The target is a bacterial flavodoxin-like domain-containing protein.

Target sequence: MNNIANPAGAVLQFAQRRLLHIVFASTSGHTEYVVGALIDSLKNSVLGWEIEATTAEKAQPQDLLSVDVLLLASATWNTGGIEGQLNPHMSVLLQDKAQTLDLAGKPCACIGLGDHRYFYTARAADHLDHYVEAHYGRLIVPTLKIIDEPYGQEETIGTWGKQLVDVLNPADRC

Starting binder sequence: QPPLLRYPNGPPKTLEELMKFADKNGSPQKAVRADELWKEKLPGRETATKEEVDAILKEVFPGQFQ

The two are predicted to dock like this:
């Protein structure tokens, strides 16, 4: 019985849970596959964190703020008739609904998908990085780029996930 | 008057093709709207008929489809 660690619920009742929130746009299932593989890799390694994933079409601007770490993922589309852009759902979320959002130094990570056959391969990653930086967020790991079919790239995804875990739960703060 | 829309390469058959069409001929918001209508009218479908796509695009582009 631990009435001491909770002398009226101060410390409390709420173990300090950190939220990693993945907001992603996936129309053909490729980005969803990458996100799923990442989550599978992380949940064996990221103690003390809750992981949520929300599609960009369901997300509101507040969903980008009410998190401890924000992860954005999108494939590269020719949105607006311009080559090398974000998926339309992510474009509407970030460049319309959340165009004035202030991330206030929030730790962020990004994943962009692309196809080697296009001139601007995985340029969605650059747009996600730009949004985070222009809106005063902080990129905490190098942005992951997944080129072509994500099936079979689980080792790449898992290796990147370990970099993220090292930042989220450093084994030694020094 | 906005110009009437056509299918220069045949009608879109998949959700991705429909969204690309609505984006190219309209805007990212039009692509999002097309996705919403597909999920409402054609839940779980991988492909659509021309008639089903026409019905969606008439809502996305009012007055621009015959």
């Amino acid at each position: 019985m631990n009435n001491i660690a909770n002398p009226a619920g101060a410390v409390l009742q709420f173990a300090q849970r950190r939220l990693l929130h993945i907001v992603f746009a996936s129309t053909s299932g490729h980005t969803e596959y990458v996100v799923g593989a990442l989550i599978d890799s992380l949940k064996n390694s990221v103690l003390g964190w809750e992981i949520e994933a929300t599609t960009a079409e369901k997300a509101q601007p507040q969903d980008l703020l009410s998190v401890d770490v924000l992860l954005l993922a999108s494939a590269t589309w020719n949105t607006g008739g311009i080559e090398g852009q974000l998926n339309p759902h992510m474009s509407v979320l970030l460049q319309d609904k959340a165009q004035t959002l202030d991330l206030a130094g929030k730790p962020c990570a990004c994943i962009g998908l692309g196809d080697h056959r296009y001139f601007y391969t995985a340029r969605a990653a650059d747009h996600l990085d730009h949004y985070v930086e222009a809106h005063y967020g902080r990129l905490i790991v190098p942005t992951l780029k997944i080129i072509d079919e994500p099936y079979g790239q689980e080792e790449t995804i898992g290796t990147w996930g370990k970099q993220l875990v090292d930042v989220l739960n450093p084994a030694d703060r020094c | 008057q906005p110009p009437l829309l056509r299918y220069p390469n045949g009608p879109p058959k998949t959700l991705e093709e429909l969204m690309k069409f609505a984006d190219k001929n309209g805007s990212p918001q039009k692509a999002v709207r097309a996705d919403e209508l597909w999920k409402e009218k054609l839940p779980g479908r991988e492909t659509a008929t021309k008639e089903e796509v026409d019905a969606i695009l008439k809502e996305v582009f009012p007055g621009q489809f015959q």

Every structure and binding outcome here is a computed prediction rather than a measurement.

## Variant 1: D23E

Binder D23, in helix 1, rests against target T79 and hydrogen-bonds to the backbone of target G80. Lengthening it to glutamate is predicted to improve binding greatly.

E23 keeps T79 but loses the hydrogen bond. Binder K20 gains T79, binder P28 trades T79 for target S91, and binder M19 leaves target T27. The benefit may come from this resettling of the neighbours. D23E is carried forward.

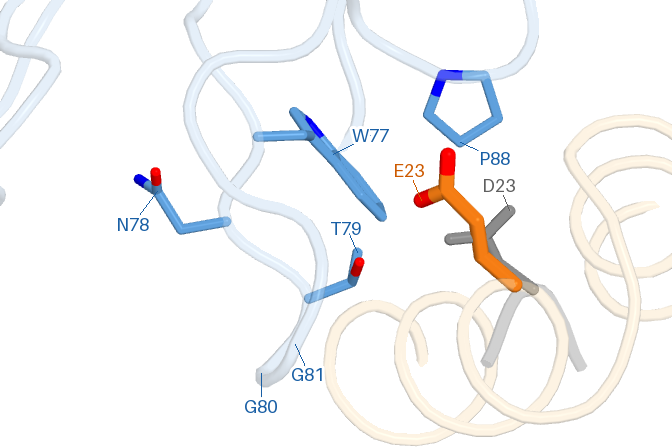
D23E beside target W77, T79 and G80, with the old side chain gray, the new one orange and target residues blue. These views use one predicted model apiece and draw its polar contacts as dashes; the discussion ignores those that don't recur across predictions.

## Variant 2: M19V and A31S

Binder M19 in helix 1 lies against target W77 and P88, and binder A31 in helix 2 also touches P88. This variant scores far below the running best.

No reliable binding pose emerges. Valine may be too short, or serine too polar beside the proline ring, but their effects cannot be separated.

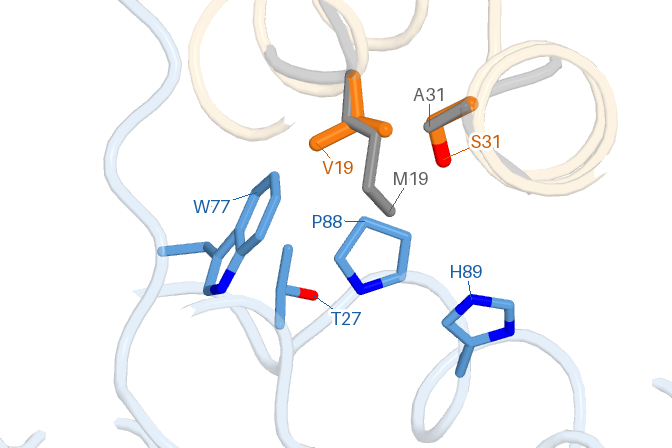
M19V and A31S overlaid on the earlier pose, near target W77 and P88.

## Variant 3: N9D and E23D

Binder N9 sits in a loop without lasting target contact, while E23 touches target T79. With aspartate at both positions, the modelled interface deteriorates sharply.

D9 stays unengaged. D23 regains the hydrogen bond to target G80, and the neighbours largely resume their starting contacts. Since this mirrors the first variant, E23D is the likely cause.

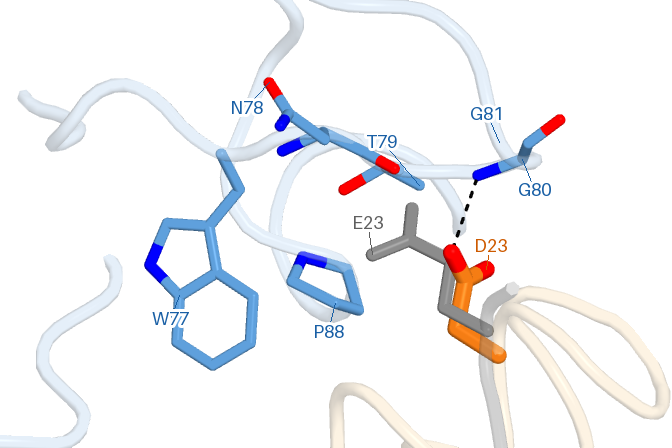
E23D beside target W77, T79 and G80.

## Variant 4: K20T and E23L

In binder helix 1, K20 contacts target W77 and T79, and E23 contacts only T79. Together, these mutations are expected to help.

T20 keeps just T79, while L23 reaches target W77, T79 and Q85. Leucine plausibly suits the tryptophan's nonpolar surface better than a carboxylate does, although neither mutation is tested alone. Both enter the running best.

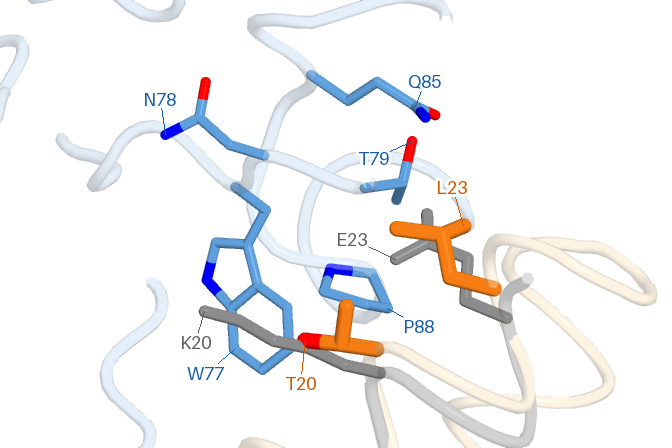
K20T and E23L near target W77, T79 and Q85.

## Variant 5: L23Y and V32I

Binder L23 nestles among target W77, T79 and Q85, while V32 in helix 2 covers target P88, H89 and V92. Enlarging both is predicted to impair binding.

Y23 exchanges T79 for P88 and hydrogen-bonds to the backbone of target L86. I32 keeps the same partners. Either larger side chain may crowd the interface.

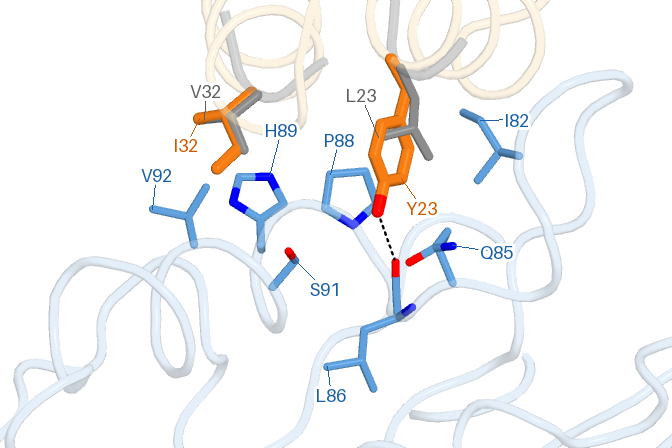
L23Y and V32I among target Q85, L86, P88, H89 and V92.

## Variant 6: M19L and D35Q

Binder M19 spans target W77 and P88. D35, in binder helix 2, hydrogen-bonds to target H89 but lies near the like charge of target E57. The pair of mutations is expected to hurt badly.

Q35 keeps the hydrogen bond and removes the repulsion, but L19 misses P88 and binder L15 loses target T27. The lost packing seems the likelier cause, perhaps because branched leucine lacks methionine's reach.

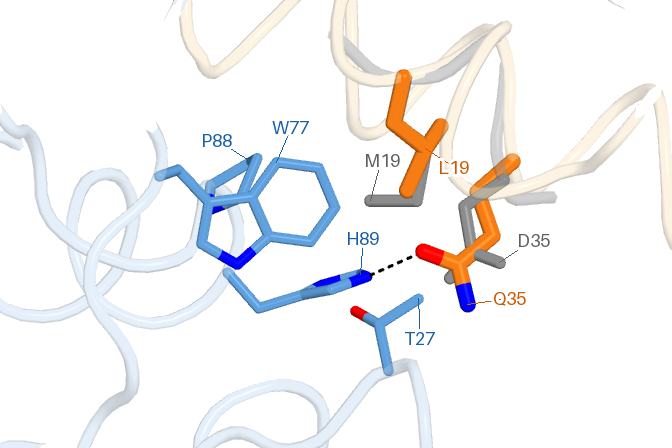
M19L and D35Q near target T27, W77, P88 and H89.

## Variant 7: T20K and F65I

Binder T20 touches target T79, while F65, in a loop near the binder's end, has no persistent target partner. This combination scores above the running best.

The restored K20 again meets target W77 as well as T79, and I65 stays off the interface. Lysine's long hydrocarbon stem probably supplies the gain, though an indirect effect of F65I remains possible. Both mutations are kept.

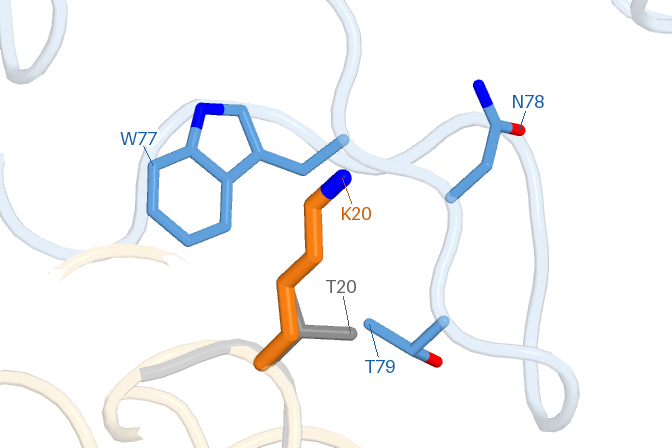
T20K beside target W77, N78 and T79.

## Variant 8: M19N

Binder M19, bridging target W77 and P88, now changes alone. The modelled interface deteriorates severely.

N19 touches only W77, and binder E16 loses its own contact with that ring. A short, polar amide apparently cannot replace a long, nonpolar chain between these two target rings.

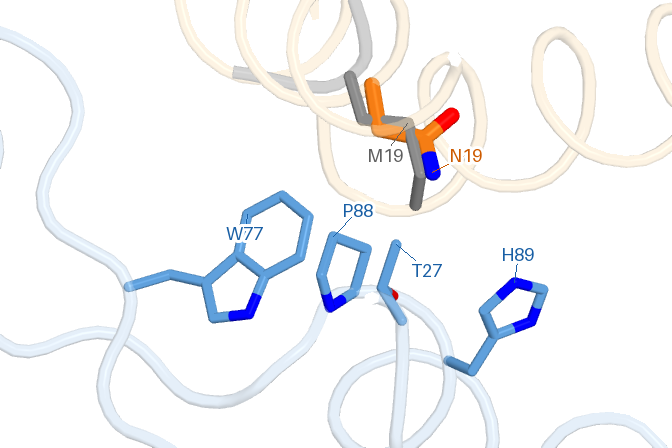
M19N near target W77 and P88.

## Variant 9: L23R

Arginine replaces binder L23, which contacts target W77, T79 and Q85. The result scores far below the running best.

R23 keeps Q85, reaches target P88, and hydrogen-bonds to target S91 and the L86 backbone, but abandons W77 and T79. The new polar bonds probably cannot repay the lost packing and the cost of partly burying a charge.

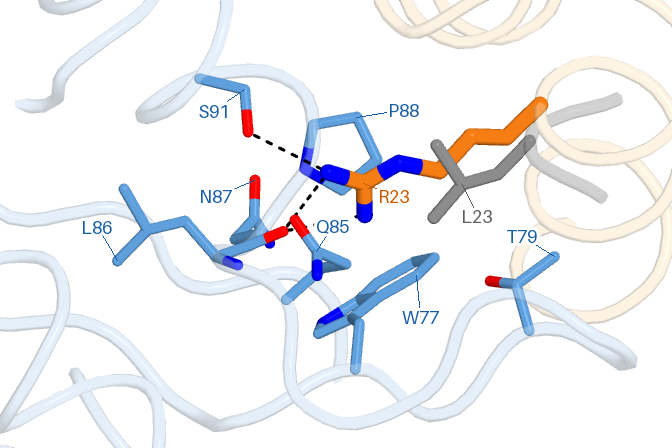
L23R among target W77, T79, Q85, L86 and S91.

## Variant 10: M19Y and L23I

Binder M19 and L23 share target W77, with M19 also touching target P88 and L23 touching target T79 and Q85. Mutating both is predicted to impair binding severely.

The binder cannot be placed with confidence, so contacts offer no explanation. Tyrosine's bulk or isoleucine's branching near the backbone could each spoil the fit.

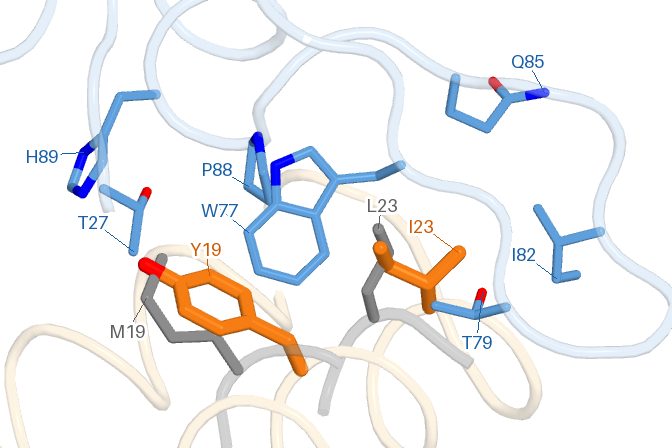
M19Y and L23I with target W77, T79, Q85 and P88.

## Variant 11: K20Y

Binder K20 lies along target W77 and T79. A tyrosine here is expected to hurt.

Y20 retains both partners and adds target N78, so the contacts do not explain the decline. Lysine's flexibility or charge may matter more than extra surface.

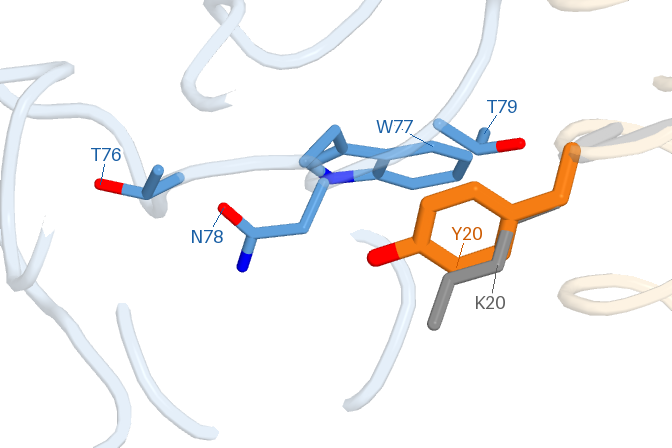
K20Y beside target W77, N78 and T79.

## Variant 12: Q29R

In binder helix 2, Q29 touches target V92 and hydrogen-bonds to target D96. With arginine, the design scores about level with the running best.

R29 forms a salt bridge with D96 but gives up V92, possibly an even trade. Q29 stays.

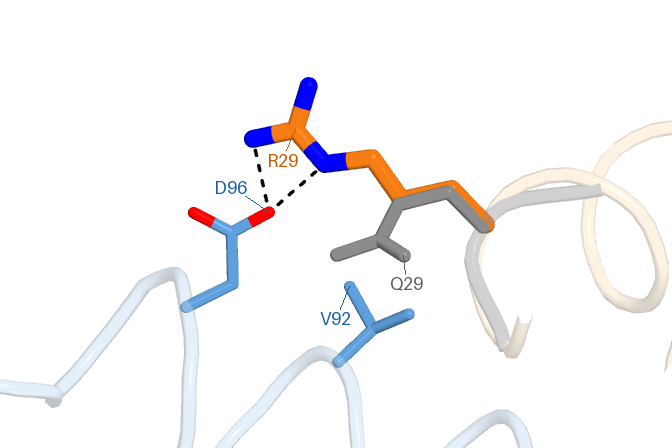
Q29R near target V92 and D96.

## Variant 13: K39E

Binder K39, further along helix 2, forms a salt bridge with target E57. Reversing its charge leaves predicted binding essentially unchanged.

E39 finds no stable partner, suggesting that the bridge contributes little, as is common for ion pairs exposed to water. The running best retains K39.

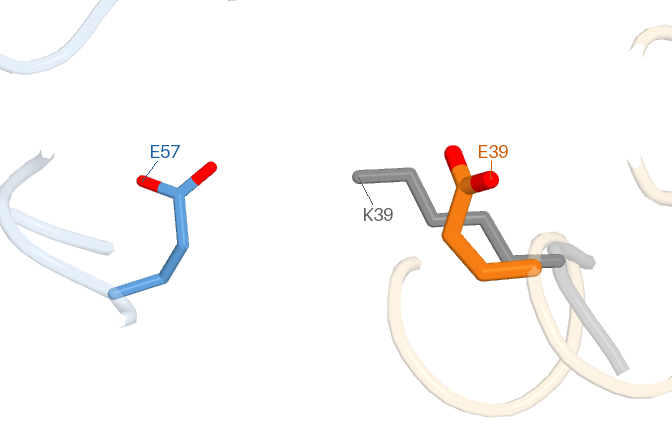
K39E with target E57.

## Variant 14: K20F and K24L

In binder helix 1, K20 meets target W77 and T79, and K24 meets target T79 and G80. When both become hydrophobic, the modelled interface deteriorates.

F20 keeps both partners, while L24 loses G80. That loss may contribute, but K20Y already suggests that an aromatic ring suits position 20 less well than lysine.

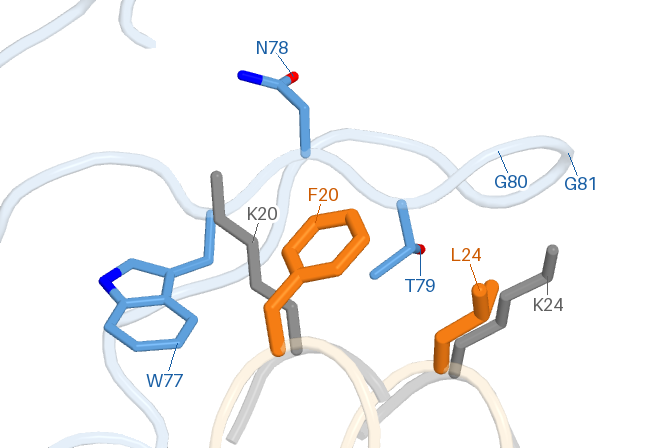
K20F and K24L along target W77, T79 and G80.

## Variant 15: M19H and V32N

Binder M19 contacts target W77 and P88, and binder V32 contacts target P88, H89 and V92. These more polar replacements score far below the running best.

The prediction yields no dependable pose. Weakening the nonpolar face of both helices is a plausible cause, though neither mutation can be singled out.

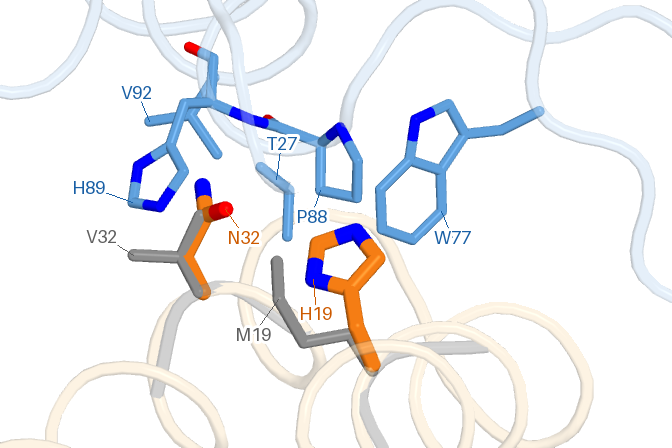
M19H and V32N overlaid on the earlier pose, near target W77, P88, H89 and V92.

## Variant 16: E16F and L23T

Binder E16 in helix 1 leans on target W77, while L23 contacts target W77, T79 and Q85. This variant is expected to hurt binding greatly.

F16 adds target T27 and S28, but T23 only grazes the target, and binder Q29 loses its hydrogen bond to target D96. Threonine is probably too small to stand in for leucine, although E16F may share the blame.

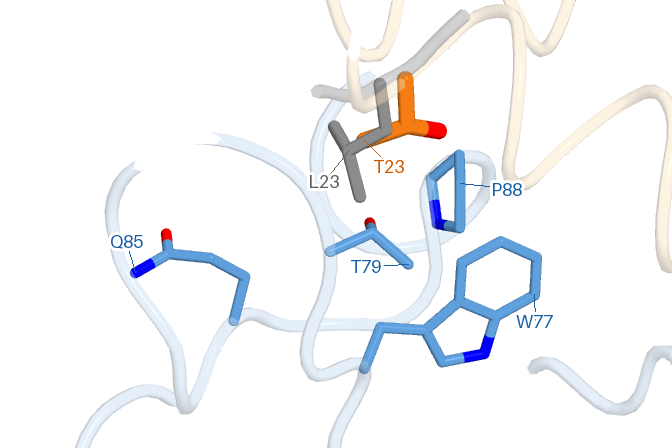
L23T near target W77, T79, Q85 and P88.

## Variant 17: Q29K

Lysine replaces binder Q29, the partner of target V92 and D96. Predicted binding hardly changes.

K29 lies against D96 and forms a salt bridge with it, but loses V92. As with arginine, gain and loss seem to cancel, and the mutation is not kept.

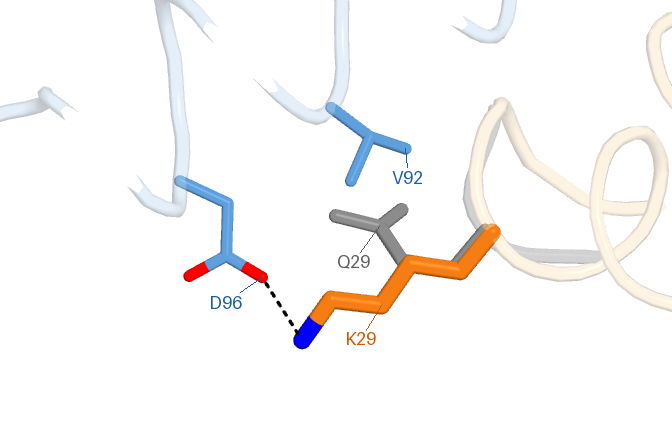
Q29K near target V92 and D96.

## What the predictions favor

The overall best is variant 7, which differs from the start by D23L and F65I. It scores far above the starting design, and its interface is confidently predicted.

Final binder sequence: QPPLLRYPNGPPKTLEELMKFALKNGSPQKAVRADELWKEKLPGRETATKEEVDAILKEVFPGQIQ

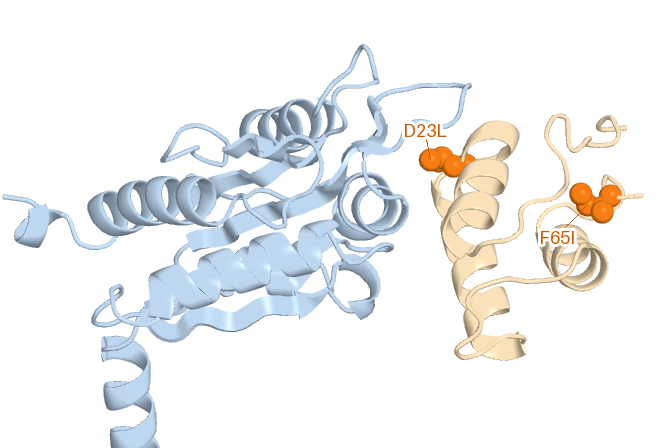
The final complex, with the target pale blue, the binder pale orange and side chains that differ from the start as orange spheres.

The predictions favor close, largely nonpolar packing around target W77, T79 and P88. On binder helix 1, that means flexible methionine at 19 to bridge W77 and P88, leucine at 23 to meet W77, T79 and Q85, and lysine at 20 along W77 and T79. Binder helix 2 covers target P88, H89 and V92 with small nonpolar A31 and V32. Those two, like binder E16, K24 and D35, change only alongside other mutations, so their individual needs are less certain.

The outlying polar contacts appear more forgiving: binder position 29 accepts glutamine, arginine or lysine, and position 39 tolerates charge reversal. The predictions argue against shortening M19 or making it polar, placing an aromatic ring at 20, or using a charged residue at 23, where much smaller or bulkier side chains also look unfavorable. In these models, added hydrogen bonds do not make up for disturbed central packing.